Q: The target is a DUF5666 domain-containing protein from Limisphaerales: MAATAIMLGATMVQGAAAPSQNTVPPPAAKTSKRNPPFVGVVQKVDITKGTLTLNGKDGGRVFYVTSESRITKNGQPAKLTDAKVGEEAAGTFKDEDGKRYAVTLRLGPKPEPNPATK

The starting binder is a nanobody, numbered sequentially along its chain: QVQLQESGGGLVQAGSSLRLACAATGSVSNILQEGWYRQAPGKQRGMVAIIDRDGDTFYADSVKGRFTISRDNAKNTVYLQMNSLKPEDTATYYCHAMRLEVWDGDDELGDYWGQGTQVTVSS

In silico complex, binder last:
Amino acid sequence: MAATAIMLGATMVQGAAAPSQNTVPPPAAKTSKRNPPFVGVVQKVDITKGTLTLNGKDGGRVFYVTSESRITKNGQPAKLTDAKVGEEAAGTFKDEDGKRYAVTLRLGPKPEPNPATK
Amino acid sequence: QVQLQESGGGLVQAGSSLRLACAATGSVSNILQEGWYRQAPGKQRGMVAIIDRDGDTFYADSVKGRFTISRDNAKNTVYLQMNSLKPEDTATYYCHAMRLEVWDGDDELGDYWGQGTQVTVSS
């Protein structure tokens, strides 16, 4: 009979880890579902509709930002109300019924190289 | 995973032109955006110009009409053509690339910087 060990209850906090520097990820699985990325500069913020518009053709690219969107600004948790026209934005989105919903949203200037992971 | 090497900086008189180049090597296939940023002494690093994978560009107001960002995909090189240079354009210019870092489970955004090239514009 296999012995069963009782593991200590541990909660893994996933989250705001810095981007990896020298890990070689496996080749992207061609059948893997992924939230596609977006990148740009904020043209419009509509708090009432819960939308963020980035630069692009035809009046820009509209993203819906909801309570489920994970928003950061300068490395800290943020809200859509912290977004400003003219600032940089990047993240990932999912397309549902022809609408783009932000899954992650990073606002503000690009992070500088210091600190490095070590 | 991505290395960026800037070139083309120098000392020039006001009104002159310079062309900066940024060659990217390494894992360049997932680069989403490239750009130029500058930092003068005592100031924060600020965006100058960015270009995304689709070729869409964005410029800081202070350089619109004078600077042009472009990309040569065959050489993995991004250029900044700087015309009508002014003393206030004096700064260290940094190349930046944003890459989609692909992981099992989650994808993240990675930021890569060059070491910088000095541009000095004398009156």

How does it sit?

A: Every structure and outcome here is a computed prediction, not a laboratory measurement. The binder's Gln33, Tyr37, His96, Met98 and Trp113 surround target Lys110. Hydrophobic binder side chains cover target strand residues Pro37, Val39, Val41 and Ala90, while CDR3 aspartates pair with target Arg34 and Arg106.

Q: The first candidate is Glu108Asp/Asp111Gln, in CDR3. Glu108 has no steady contact; Asp111 forms a salt bridge with target Arg106 and touches target Pro111. How does it rate?

A: Very harmful, most likely. No reliable binding pose emerges, perhaps because neutral glutamine cannot replace the charge pairing.

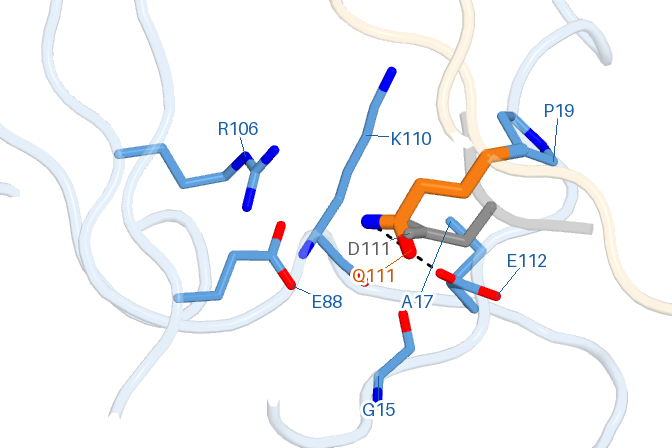
Asp111Gln near target Arg106 and Lys110, with the old side chain gray, the new one orange and target residues blue. Here and below, any dashes link polar atoms that lie close in one sampled model; the text follows the consensus of the predictions, so the two can differ.

Q: Asp104Tyr/Leu109Gly changes a CDR3 aspartate without a steady partner and the leucine against target Ala90. What affinity change is expected?

A: A large decrease, with no dependable placement. Glycine probably uncovers Ala90 and loosens the loop, though the tyrosine may contribute.

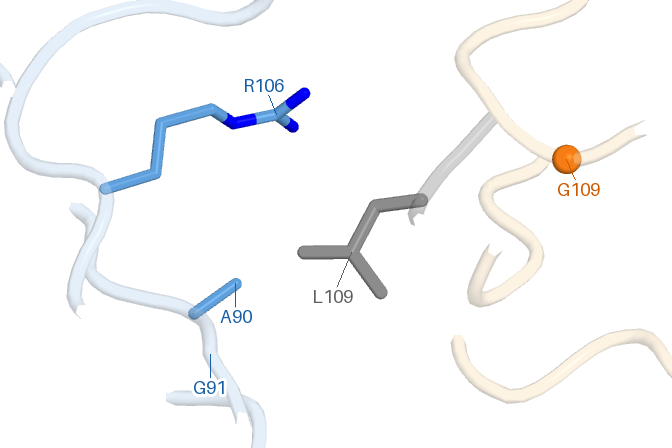
Leu109Gly, overlaid on the parent's pose, near target Ala90.

Q: In CDR3, Val102 grazes target Arg34, and Trp103 makes a backbone hydrogen bond to it. After Val102Pro/Trp103Leu, how well does the nanobody bind?

A: Probably better than before, and this becomes the parent. Both new residues only brush Arg34, so their contacts don't explain the gain. Proline may steady the loop.

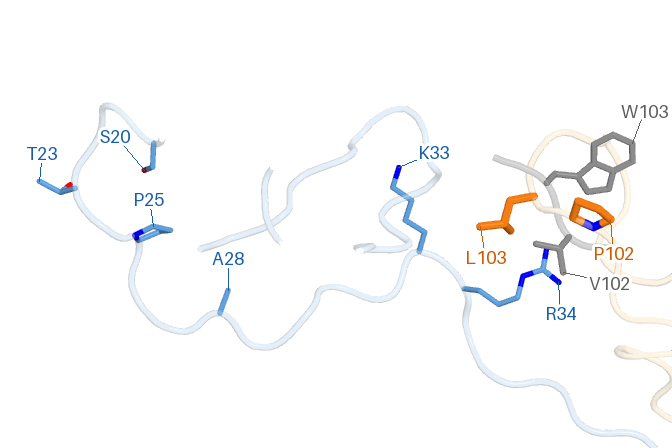
Val102Pro/Trp103Leu near target Lys33 and Arg34.

Q: Leu109Asp/Asp111Trp replaces the partners of target Ala90 and Arg106. Is that bad news?

A: Yes, predicted binding suffers badly, and the pose is uncertain. Putting charge on a nonpolar patch and removing a salt bridge could both hurt.

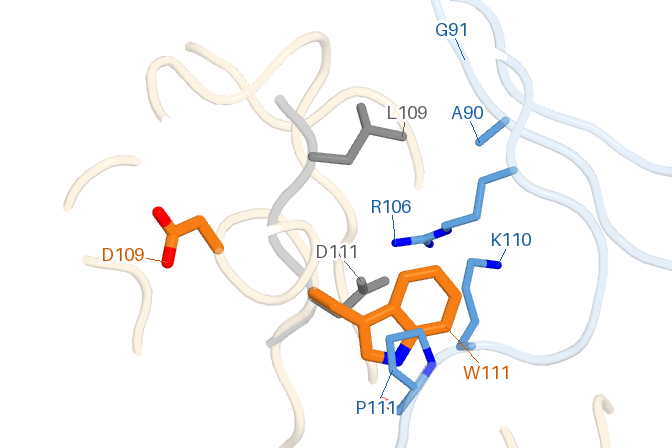
Leu109Asp/Asp111Trp, overlaid near target Ala90 and Arg106.

Q: In CDR2, Asp52 skims target Val39, and Phe58 rests against target Val41 and Asn55. Can Asp52Tyr/Phe58Leu be regarded as beneficial?

A: No, it is predicted to be strongly detrimental, leaving no clear pose. Tyrosine may crowd the strand, or leucine may fit poorly.

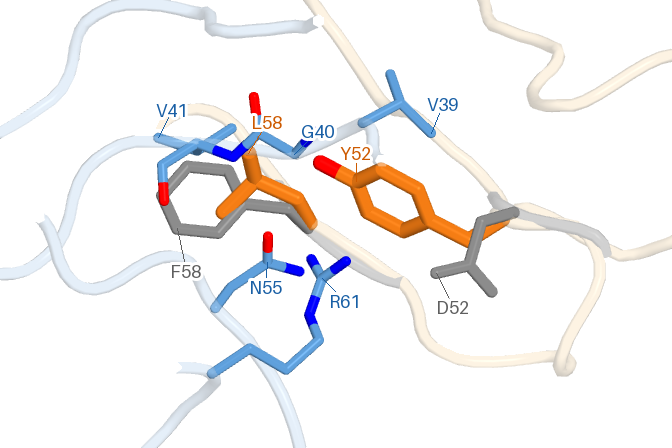
Asp52Tyr/Phe58Leu, overlaid near target Val39, Val41 and Asn55.

Q: CDR1's Gln33 touches target Val39 and hydrogen-bonds to target Lys110; CDR3's Leu100 lies against target Arg34 and Pro37. How does Gln33Asp/Leu100Tyr rate?

A: Most likely very harmful. The placement is unresolved. Aspartate may be too short despite its attractive charge, and tyrosine too bulky.

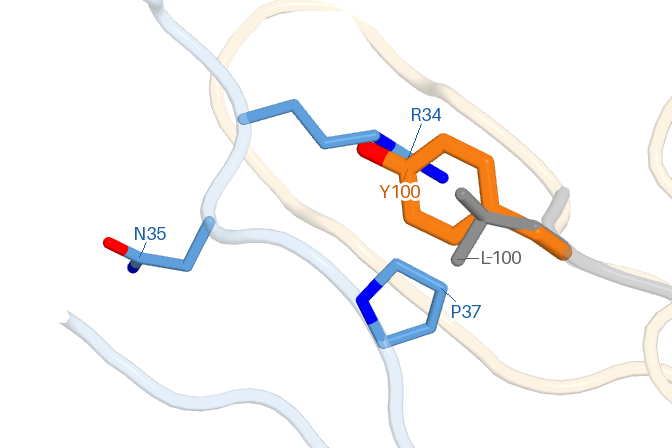
Leu100Tyr, overlaid near target Arg34 and Pro37.

Q: Ile50Leu/Glu108Asp alters a CDR2 residue lightly touching target Val41 and Glu88, plus the unpartnered glutamate. What is the expected affinity change?

A: A steep drop, with no trustworthy pose. The parent's contacts don't explain why such conservative mutations cost so much.

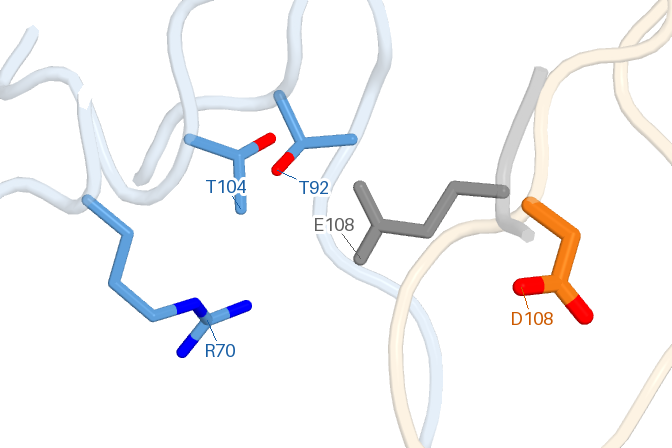
Glu108Asp, overlaid near target Thr92 and Thr104.

Q: Ile50Leu/Met98Gln repeats that CDR2 mutation and replaces the CDR3 methionine lying against target Val39, Ala90 and Lys110. How well does it bind?

A: Probably far less well, and no pose is convincing. Polar glutamine may suit that greasy site poorly, but Ile50Leu is also suspect.

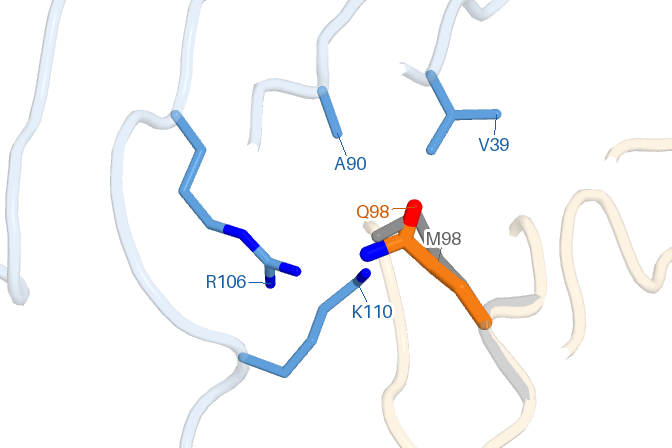
Met98Gln, overlaid near target Val39, Ala90 and Lys110.

Q: Leu103 only brushes target Arg34, and Glu108 still lacks a partner. Is Leu103Arg/Glu108Lys bad news?

A: Yes, modelled binding falls sharply, without a settled pose. The added positive charge may be repelled by this arginine-rich surface.

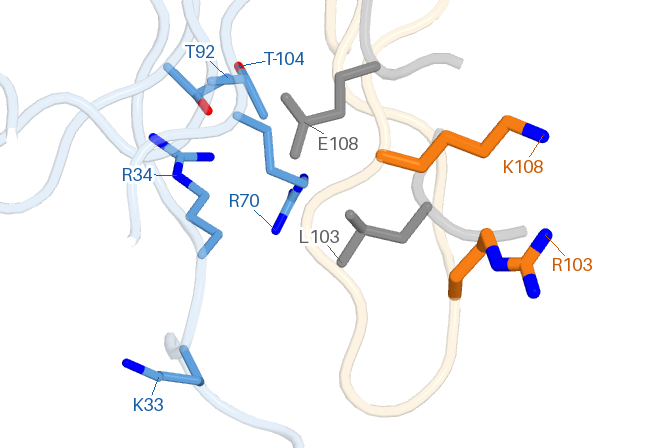
Leu103Arg/Glu108Lys near target Lys33, Arg34 and Arg70.

Q: Phe58Ile/Pro102Ile replaces the ring against target Val41 and Asn55, and the proline grazing target Arg34. Is it beneficial?

A: No, it is computed to be highly detrimental, with the interface undefined. Losing proline may relax CDR3, though isoleucine at 58 could also be responsible.

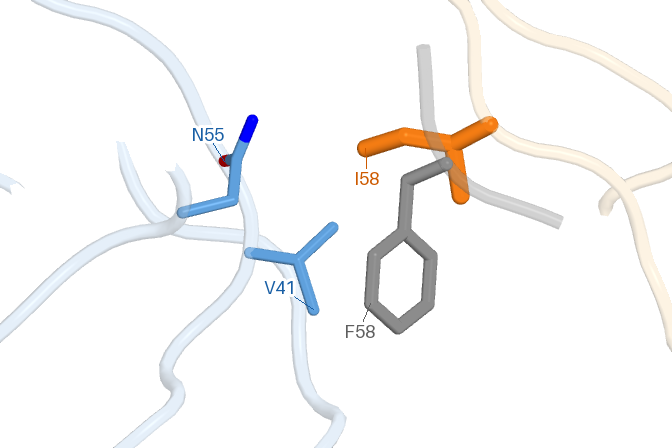
Phe58Ile near target Val41 and Asn55.

Q: CDR2's Arg53 just reaches target Pro37, while Met98 sits among target Val39, Ala90 and Lys110. How does Arg53Phe/Met98Phe rate?

A: Very harmful, most likely, with no firm placement. A rigid ring may not fit where flexible methionine does, although neither mutation is tested alone.

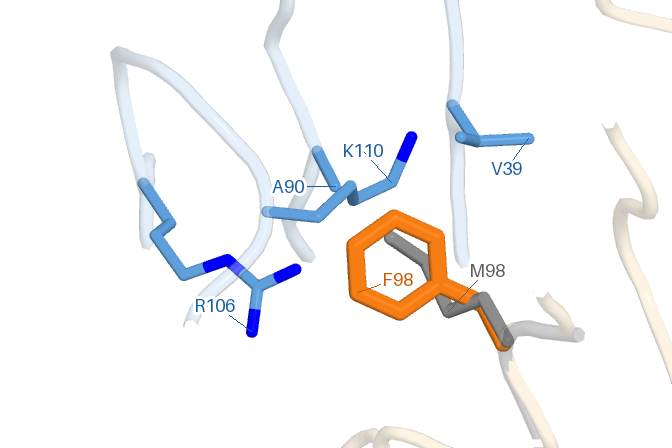
Met98Phe, overlaid near target Val39, Ala90 and Lys110.

Q: In CDR2, Asp54 has no steady contact, and Phe58 covers target Val41 and Asn55. What affinity change is expected for Asp54Asn/Phe58Val?

A: An increase, making this the parent. Val58 keeps both contacts, Asn54 grazes target Leu8, and binder Glu108 gains a hydrogen bond to target Thr92. A smaller side chain or one less charge may let the binder settle better.

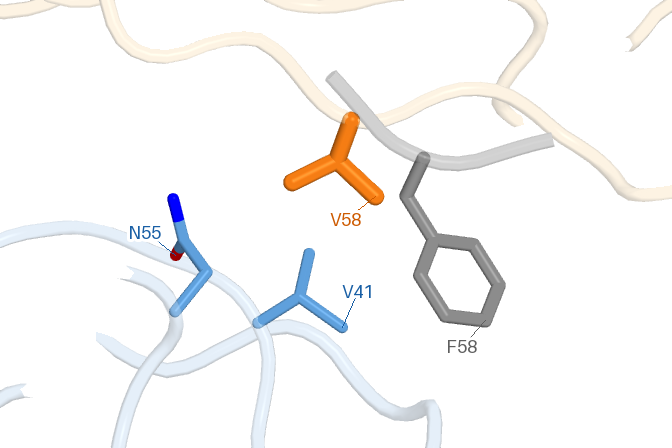
Phe58Val near target Val41 and Asn55.

Q: Pro102 skims target Arg34, and Leu109 covers target Ala90. How is binding after Pro102Phe/Leu109Asn?

A: Probably much weaker, with no reliable pose. The loop plausibly loses both stiffness and a hydrophobic contact.

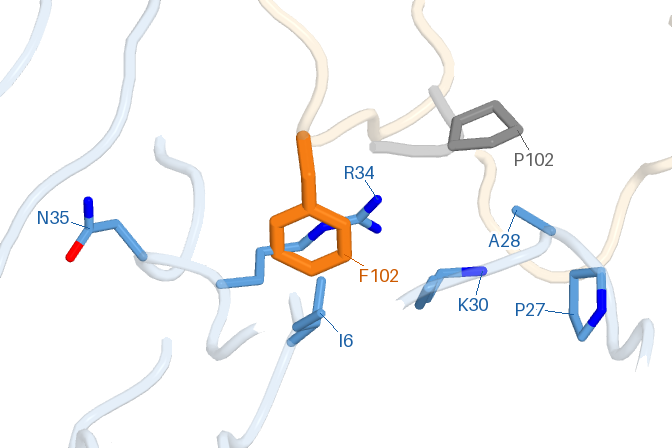
Pro102Phe, overlaid near target Arg34 and Asn35.

Q: Gln33 contacts target Val39 and Lys110, and Asp52 now rests on target Leu8. Is Gln33Leu/Asp52Thr bad news?

A: Yes, predicted binding suffers greatly, and the placement is unclear. Leucine cannot hydrogen-bond to Lys110, which may be part of the cause.

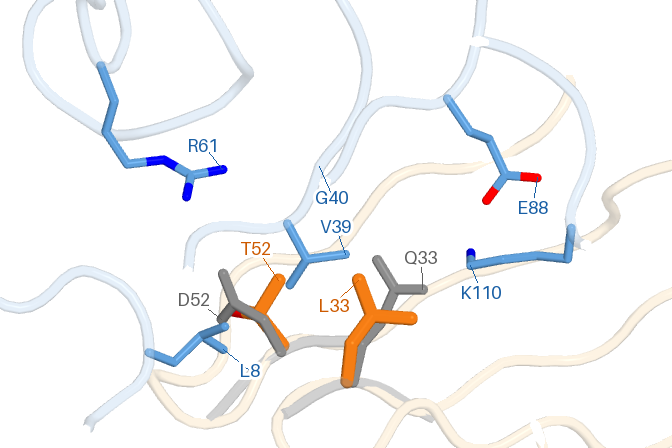
Gln33Leu/Asp52Thr, overlaid near target Leu8, Val39 and Lys110.

Q: Gln33Leu/Met98Ile changes two partners of target Val39 and Lys110, with Met98 also touching target Ala90. Does it help?

A: No, it is predicted to be strongly detrimental. The pose shifts: both new residues touch Val39 but lose Lys110, and Ile98 trades target Ala90 for Glu88. Binder Tyr37 also leaves Lys110. New packing elsewhere apparently cannot make up for releasing that lysine.

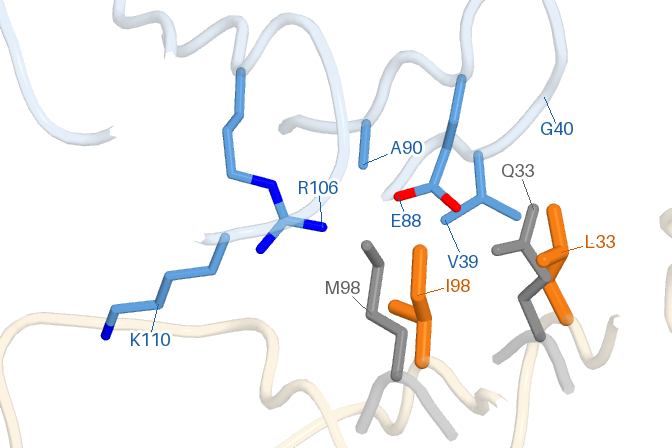
Gln33Leu/Met98Ile near target Val39, Glu88 and Lys110.

Q: Met98Ile/Asp104Pro alters the same methionine and an aspartate with no lasting contact. How does it rate?

A: Most likely very harmful. Pro104 finds no steady partner, and Ile98 again meets target Val39 and Glu88 in a shifted pose. Binder Gln33 and Tyr37 lose their hydrogen bonds to target Lys110, and binder Asp111 nears the like-charged Glu88. Two similar shifts suggest that branched isoleucine fits poorly at 98.

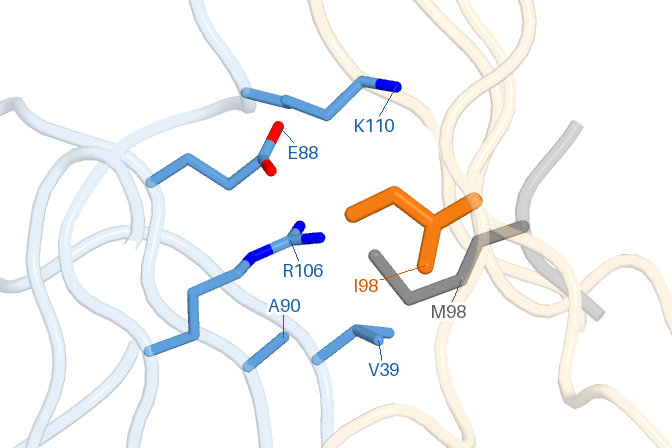
Met98Ile near target Val39, Glu88 and Lys110.

Q: Leu100 lies against target Arg34 and Pro37, and Asp111 pairs with target Arg106. What affinity change is expected for Leu100Asp/Asp111Trp?

A: A large decrease, with no credible pose. Giving up both nonpolar packing and a salt bridge is a likely reason.

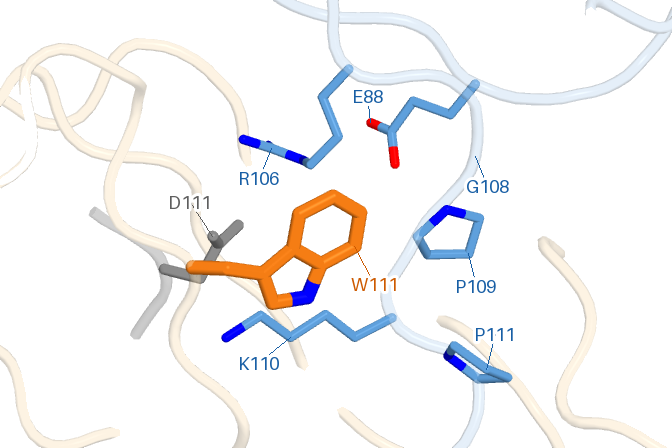
Asp111Trp near target Arg106 and Pro111.

Q: Which design comes out best?

A: The one carrying Asp54Asn/Phe58Val/Val102Pro/Trp103Leu, predicted to bind far better than the start, with a confidently modelled interface: QVQLQESGGGLVQAGSSLRLACAATGSVSNILQEGWYRQAPGKQRGMVAIIDRNGDTVYADSVKGRFTISRDNAKNTVYLQMNSLKPEDTATYYCHAMRLEPLDGDDELGDYWGQGTQVTVSS

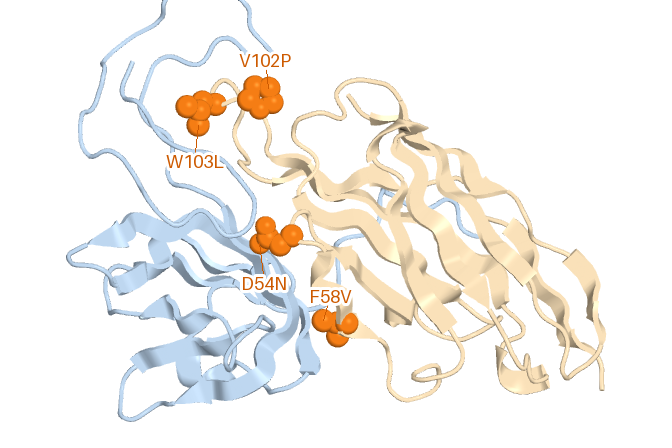
The final complex, with the target pale blue, the binder pale orange and mutated side chains as orange spheres.

Q: What does this target want from a binder?

A: The predictions favor enclosing target Lys110, with hydrogen bonds from binder Gln33 and Tyr37 and packing from His96, Met98 and Trp113. The target's strands suit moderately sized hydrophobic residues: leucines at binder positions 32, 100 and 109, valine at 58 and flexible methionine at 98. Around them, binder Asp111, Asp56 and Arg45 pair with target Arg106, Lys57 and Glu112, and binder Glu108 reaches target Thr92.

They disfavor replacing binder Gln33, Met98 or Asp111, making the leucines at 100 and 109 polar, or adding positive charge to CDR3. Because the mutations come in pairs, each single-position preference remains an inference.